The target is elongation factor Ts from the Bacteroidota/Chlorobiota group.

Target sequence: MHPGNKLASLVGFNLSSVDNIEDIGKNIAMQIAAMNPLGLNEADITQDIIDKEVEIGKDLARQEGKPEEMLEKIAMGRLKKFFKENTLINQTYIKDSKKTVMQYLKDANTDLRIGSFKRVSLG

Starting nanobody, numbered sequentially along its chain: QVQLQESGGGLVQAGGSLTLSCAVSGLTRVINDTGWFRQAPGKEREFVAAITSILDSTYYTDSVKGRFTISRDNAKNTVFLQMNSLKPEDTAVYYCAAEDEISLDEVDSEGNYDYWGQGTQVTVSS

In silico complex, binder last:
Amino acid sequence: MHPGNKLASLVGFNLSSVDNIEDIGKNIAMQIAAMNPLGLNEADITQDIIDKEVEIGKDLARQEGKPEEMLEKIAMGRLKKFFKENTLINQTYIKDSKKTVMQYLKDANTDLRIGSFKRVSLG
Amino acid sequence: QVQLQESGGGLVQAGGSLTLSCAVSGLTRVINDTGWFRQAPGKEREFVAAITSILDSTYYTDSVKGRFTISRDNAKNTVFLQMNSLKPEDTAVYYCAAEDEISLDEVDSEGNYDYWGQGTQVTVSS
């Protein structure tokens, strides 16, 4: 959680009896506040968003003078970055850059999953 | 633990066909790129084909375009490489490779893939 910002984040897990679950929850809430994911995983990203990101990526590559035959490959790379940055479980964990959020959860308990989360700007 | 198991290799006459399969288990995500690479004796391992998890886009090295087709069965977590019109030059050990964590490397780069199978031998006789 970022001091001085009017943000609140909440996270729900599928399990309650995991060791250090309160600390894990606090760490994930900090992740959500800092990195503002659009959703939990890839399924939360709509096809409309995917299509727009692909089109943007192709247009940017075209403007940079990239050959037409390379545009889809470049746009795919940009789309993968978009997913990695904007879905919670795929984000690089801010407290340990060697892990994703999913790996952090699995290291604590192989069955631990985030069920839901909320990020709210308190005005 | 991630496991990749190739099957379908063997000996075939030039002009023949084989289908390779790669069963993938233990990945942390449902959406992962999967690729095939091959290594002929005395040569570096080279990219053959890949299928992306996003958009189901397919990519092929030039020497196999029109002859090889990569496909995926999500219900079985299995990726296939259909190899038609096989040539002696296709003789190699074929490796399946899977992305587990989202990689920002090129889809035809070995660095895009975190896990590799043990390989299956394909031998094309003249």

Every structure described here is a computer model, and every binding outcome is a prediction drawn from those models rather than a measurement.

The first candidate mutates Arg29 to Leu in the binder's CDR1. The arginine forms a salt bridge with the target's Glu42, and both packs against and hydrogen bonds to its Asn90. This mutation is expected to hurt binding, and the starting design stays. The model cannot place the variant with confidence, but leucine offers neither a charge nor a side-chain hydrogen bond donor, which probably matters beside these polar partners.

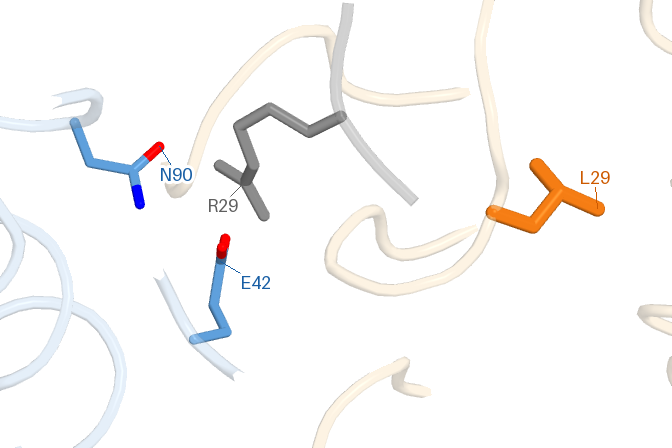
Arg29 to Leu, laid onto the earlier pose near target Glu42 and Asn90, with the old side chain gray, the new one orange and target residues blue. Throughout, dashed lines are the polar contacts of just the one model drawn; a bond that most other predictions lack is treated as absent in the text.

Next comes Arg29 to Met, which puts a longer, more flexible hydrophobic side chain in place of the same link to target Glu42 and Asn90. It too is expected to hurt and is dropped. Again no reliable pose emerges. Methionine mimics the stalk of arginine but not its charged tip, suggesting that the tip is what this site values.

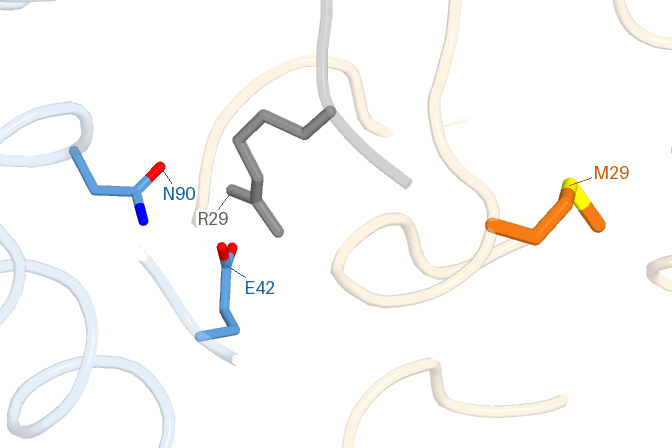
Arg29 to Met, overlaid on the earlier pose with target Glu42 and Asn90.

One candidate combines Asp33 to Glu, Ser57 to Tyr and Glu101 to Tyr. Asp33 makes a salt bridge with the target's Lys80, Ser57 hydrogen bonds to its Glu72, and Glu101 only grazes its Thr100 and Gln103. Together the mutations are expected to hurt badly, and none is kept. The binding mode becomes uncertain. Longer or bulkier side chains may disturb closely spaced polar contacts, though the blame cannot be assigned to any one of them.

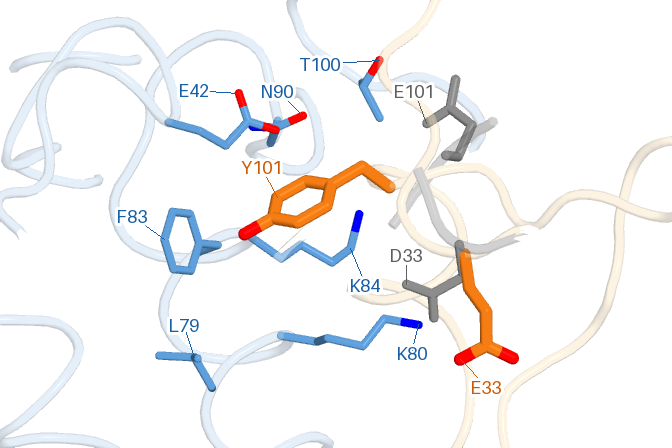
Glu101 to Tyr and Asp33 to Glu, superimposed on the earlier pose among target residues including Lys80, Asn90 and Thr100.

Glu101 to Thr, in CDR3, is then tested alone, shortening a side chain that lies just within reach of target Thr100 and Gln103. The expected effect on binding is negligible, so the starting design remains the best so far. The threonine merely brushes Thr100. The glutamate's charge seems to contribute little here.

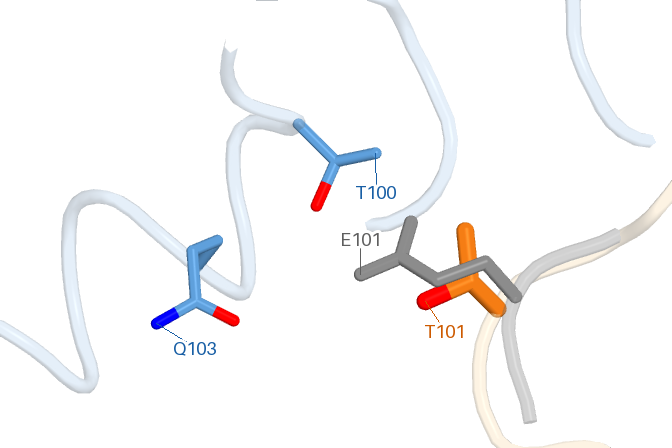
Glu101 to Thr beside target Thr100 and Gln103.

Tyr113 to Phe removes a hydroxyl from a CDR3 residue with no lasting contact to the target. The mutation is expected to hurt and is discarded. The variant has no dependable pose, and interface contacts do not explain the loss. The hydroxyl might help support the binder's own loop, but that is conjecture.

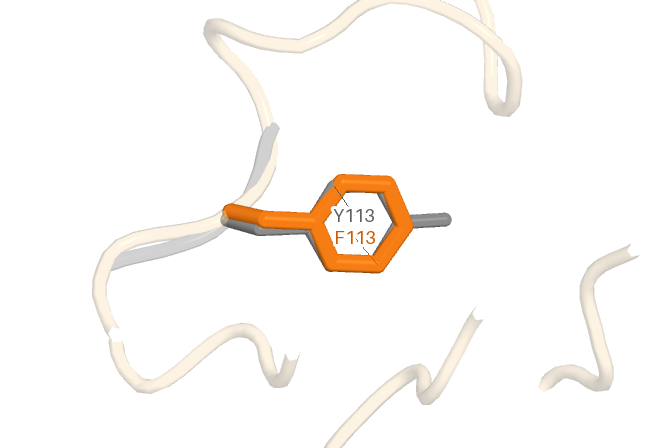
Tyr113 to Phe, laid onto the earlier pose, with no target residue near enough to draw.

The following candidate changes Ile102 to Asp. This CDR3 isoleucine nestles against the target's Lys80, Phe83, Lys84 and Asn90. Aspartate is expected to hurt binding, so isoleucine stays. The model no longer settles on a pose. Nearby lysines might seem to invite an acid, but the isoleucine probably uses their hydrocarbon stems and the phenylalanine ring as a greasy surface, where a carboxylate would be costly to bury.

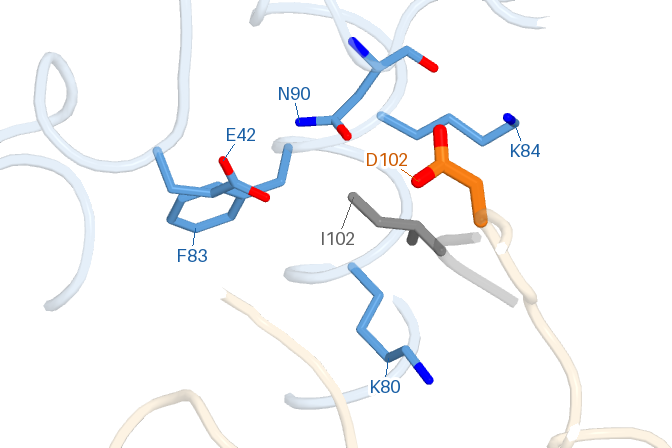
Ile102 to Asp, overlaid on the earlier pose near target Lys80, Phe83, Lys84 and Asn90.

Thr52 to Trp, Tyr59 to Arg and Glu106 to Tyr arrive together. Thr52 rests on the target's Met76, while Tyr59 and Glu106 both lie against its Lys73, the glutamate also forming a salt bridge. The combination is expected to hurt and is set aside. Its placement on the target is unresolved. Removing an acid and adding a base near Lys73 could be unfavorable, and tryptophan could crowd Met76, but these effects are not separated.

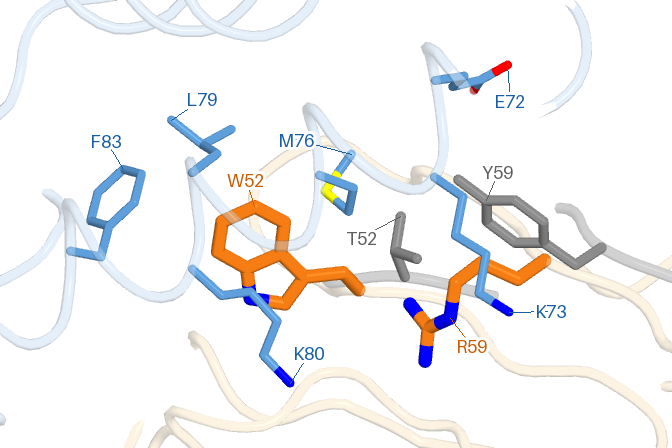
Thr52 to Trp and Tyr59 to Arg, with target residues including Glu72, Lys73 and Met76.

Back in CDR1, a candidate mutates Thr28 to Tyr, where the threonine touches only the target's Lys106. This is expected to help, and the candidate becomes the best design so far. The tyrosine packs against target Ile89, Met102, Lys106 and Arg113, and hydrogen bonds to the backbone of Leu112. Binder Glu101 also gains a hydrogen bond to target Thr100 and contact with Met102, while Arg29 loses its hydrogen bond to Asn90. The likely benefit is that the ring fills a patch that threonine could not span, with the hydroxyl anchoring its far end.

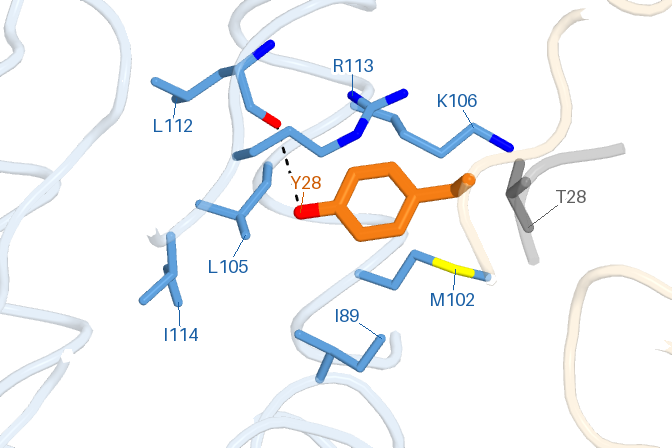
Thr28 to Tyr among target residues including Ile89, Met102, Lys106, Leu112 and Arg113.

With Tyr28 in place, Asp108 to Glu lengthens a CDR3 side chain that forms a salt bridge with the target's Lys73. The mutation is expected to help and is carried forward. Glutamate keeps the same bridge, while binder Glu106 stops packing on Lys73 and Asn112 loses a hydrogen bond to target Lys80. The contacts therefore do not account for the gain, although the extra reach may let the charges pair with less strain.

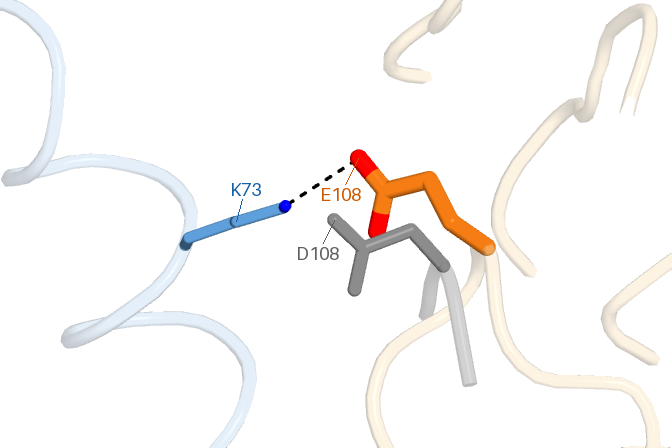
Asp108 to Glu next to target Lys73.

On the design carrying Tyr28 and Glu108, the next mutation is Tyr59 to Val, replacing a CDR2 ring that lies against target Lys73. Binding is expected to suffer, and the tyrosine is retained. Valine makes no steady contact with the target. An aromatic face suits a lysine's long side chain, and valine is probably too short to substitute.

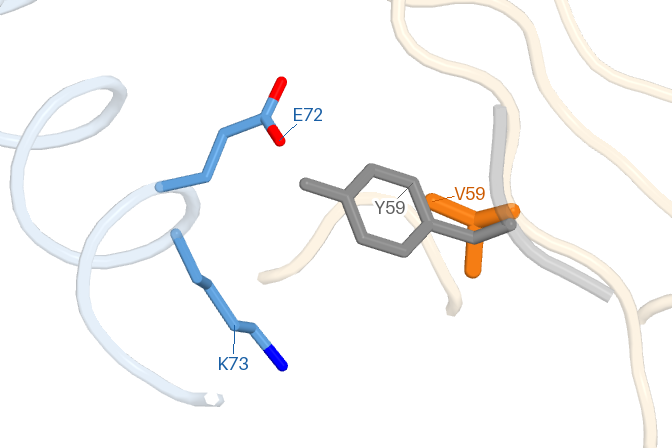
Tyr59 to Val near target Glu72 and Lys73.

Glu99 to Ile alters a CDR3 residue that is salt-bridged to the target's Lys80. It is expected to hurt severely, leaving the best design so far unchanged. Isoleucine finds no stable partner, and binder Asp33 loses its own bridge to Lys80 as well. In CDR2, Ile54 and Leu55 lose contact with target Leu79 and Val54, respectively. Gains elsewhere, including a restored hydrogen bond from Arg29 to target Asn90, do not compensate. Glu99 appears to hold together a charged cluster around Lys80 that helps seat the neighboring loops.

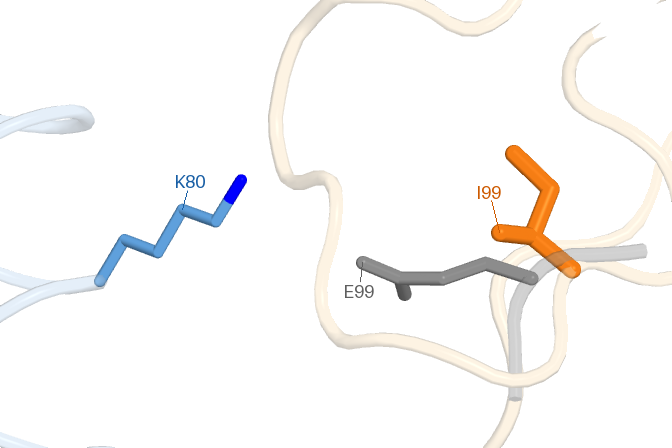
Glu99 to Ile beside target Lys80.

Another candidate reworks CDR1 with Tyr28 to Asn, Arg29 to Leu and Asp33 to Gly. Tyr28 covers the target patch around Met102 and Lys106, Arg29 pairs with Glu42 and leans on Met102, and Asp33 pairs with Lys80. A large loss in binding is expected, and the candidate is dropped. No trustworthy pose is found. Removing the ring and both charges plausibly strips the loop of its anchors, though only the leucine has been tested alone.

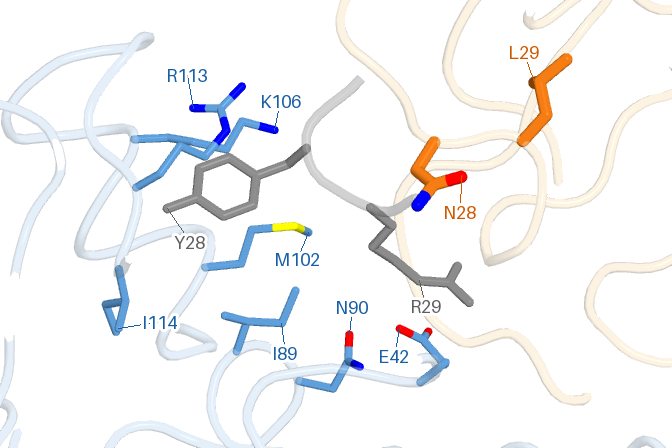
Tyr28 to Asn and Arg29 to Leu, laid onto the earlier pose near target residues including Glu42, Met102 and Lys106.

Glu101 to Asn revisits a side chain that now hydrogen bonds to the target's Thr100 and packs on its Met102. This is expected to make little difference and is not adopted. Asparagine keeps the Met102 contact, and both touches and hydrogen bonds to target Gln103. One polar partner seems to be traded for another of similar worth, in keeping with the earlier tolerance of threonine.

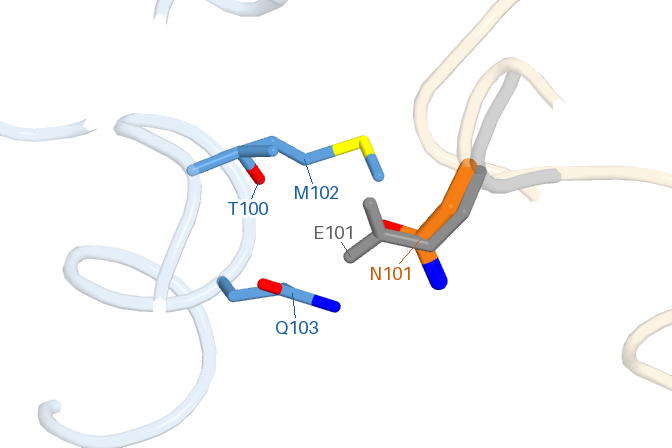
Glu101 to Asn with target Thr100, Met102 and Gln103.

Tyr28 to Asp is next paired with Val30 to Leu and Leu55 to Met. Tyr28 has its broad packing and its hydrogen bond to the target backbone, Val30 skims target Asn41 and Ala43, and Leu55 sits on Val54, Met76 and Leu79. The set is expected to hurt, so it is not kept.

Leu30 and Met55 have the same partners as their predecessors. Asp28 forms salt bridges with target Lys106 and Arg113 but gives up most of the ring's packing and the backbone hydrogen bond. Binder Asp100 loses a bridge to Lys106 and Glu101 loses its contacts, although Asn112 regains its hydrogen bond to Lys80. The pattern suggests that new charge pairs cannot replace the tyrosine's fit, but the other mutations may contribute.

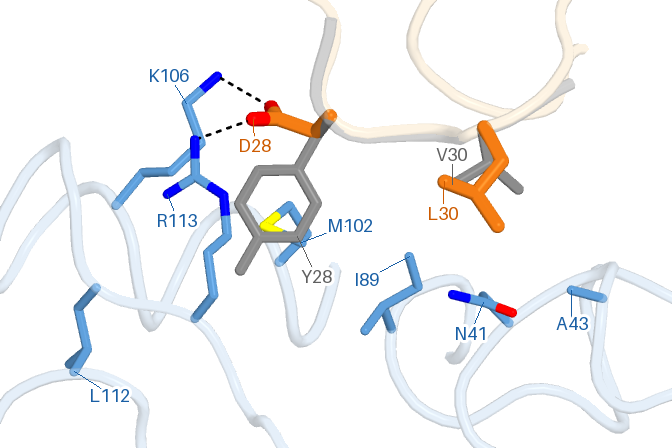
Tyr28 to Asp and Val30 to Leu, with target residues including Asn41, Ala43, Lys106 and Arg113.

Arg29 to Met is now tried on the design with Tyr28 and Glu108, in which the arginine bridges to target Glu42 and rests on Met102. Here it is expected to hurt greatly, and arginine stays. The model again fails to fix a pose. Even with a hydrophobic neighbor available, the position seems to depend on its positive charge.

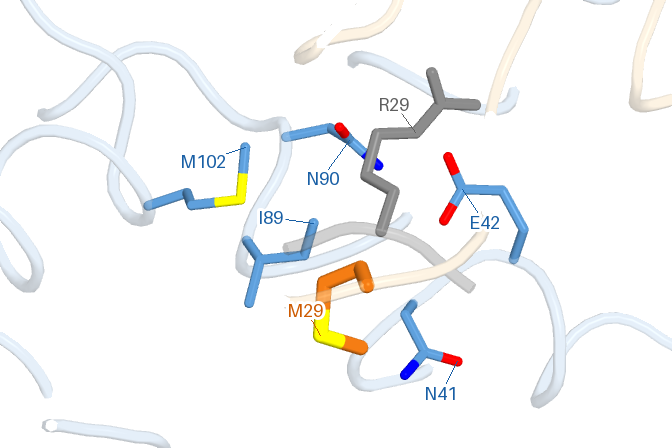
Arg29 to Met, superimposed on the earlier pose near target residues including Glu42, Asn90 and Met102.

A further candidate brings together Ile31 to Tyr, Thr34 to Leu and Glu101 to Thr. In the best design so far, neither Ile31 nor Thr34 touches the target consistently, while Glu101 hydrogen bonds to its Thr100 and packs on Met102. These mutations are expected to help, and all are kept.

Tyr31 packs against target Glu42 and Ala43, Thr101 touches and hydrogen bonds to Gln103, and Leu34 makes no steady target contact. Binder Arg29 recovers its hydrogen bond to Asn90, and Tyr115 gains one to Lys106. The added aromatic surface is a plausible cause, since Thr101 alone changed little in the starting design, but no candidate isolates Tyr31 or Leu34.

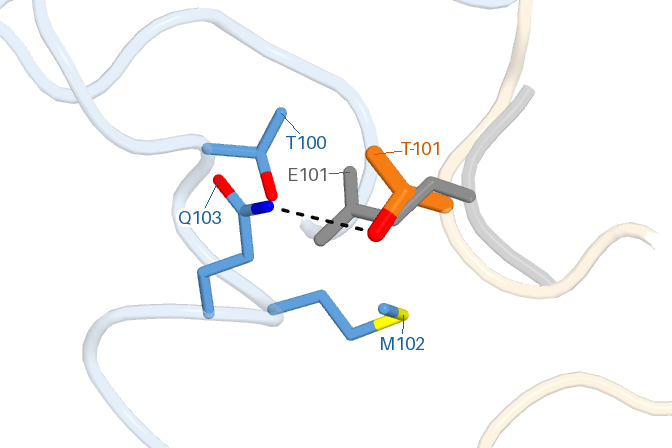
Glu101 to Thr beside target Thr100, Met102 and Gln103.

This candidate is the best overall, carrying Thr28 to Tyr, Ile31 to Tyr, Thr34 to Leu, Glu101 to Thr and Asp108 to Glu. It is expected to bind far better than the starting nanobody, and its interface is modeled with confidence.

Final sequence: QVQLQESGGGLVQAGGSLTLSCAVSGLYRVYNDLGWFRQAPGKEREFVAAITSILDSTYYTDSVKGRFTISRDNAKNTVFLQMNSLKPEDTAVYYCAAEDTISLDEVESEGNYDYWGQGTQVTVSS

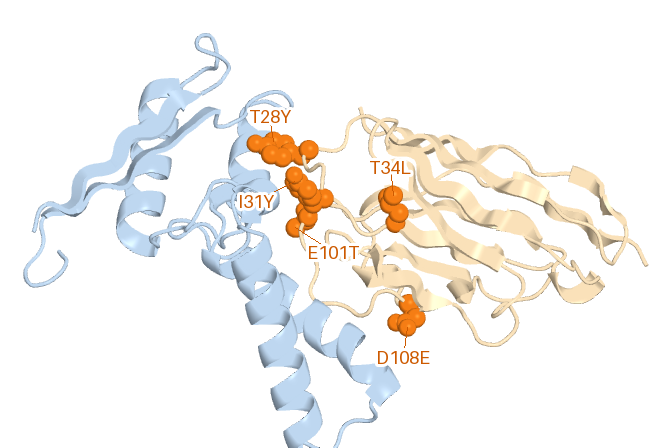
The whole final complex, with the target pale blue, the binder pale orange and the side chains that differ from the start as orange spheres.

For this largely helical, lysine-rich surface, the predictions favor acids that meet the target's lysines: Glu99 and Asp33 at Lys80, Glu106 and Glu108 at Lys73, and Asp100 at Lys106. Glu99 has the clearest individual support, and glutamate is preferred to aspartate at 108. The opposite charge is favored at binder position 29, where arginine meets target Glu42 and Asn90.

The predictions also favor well-fitted packing: Tyr28 over the target patch around Met102, Lys106 and Arg113, Tyr59 against Lys73, and Ile102 against Lys80 and Lys84. Binder Ile54 and Leu55 cover the hydrophobic stretch around target Met76, Leu79 and Phe83, and Tyr31 may add useful contact at Glu42 and Ala43. Position 101 accepts several polar side chains.

They disfavor hydrophobic replacements for Arg29 or Glu99, an acid in place of Ile102, shrinking Tyr59 to valine, and removing the hydroxyl of Tyr113. A lysine on this target is not always best met with an acid, since in these models its stem is also a surface to pack against.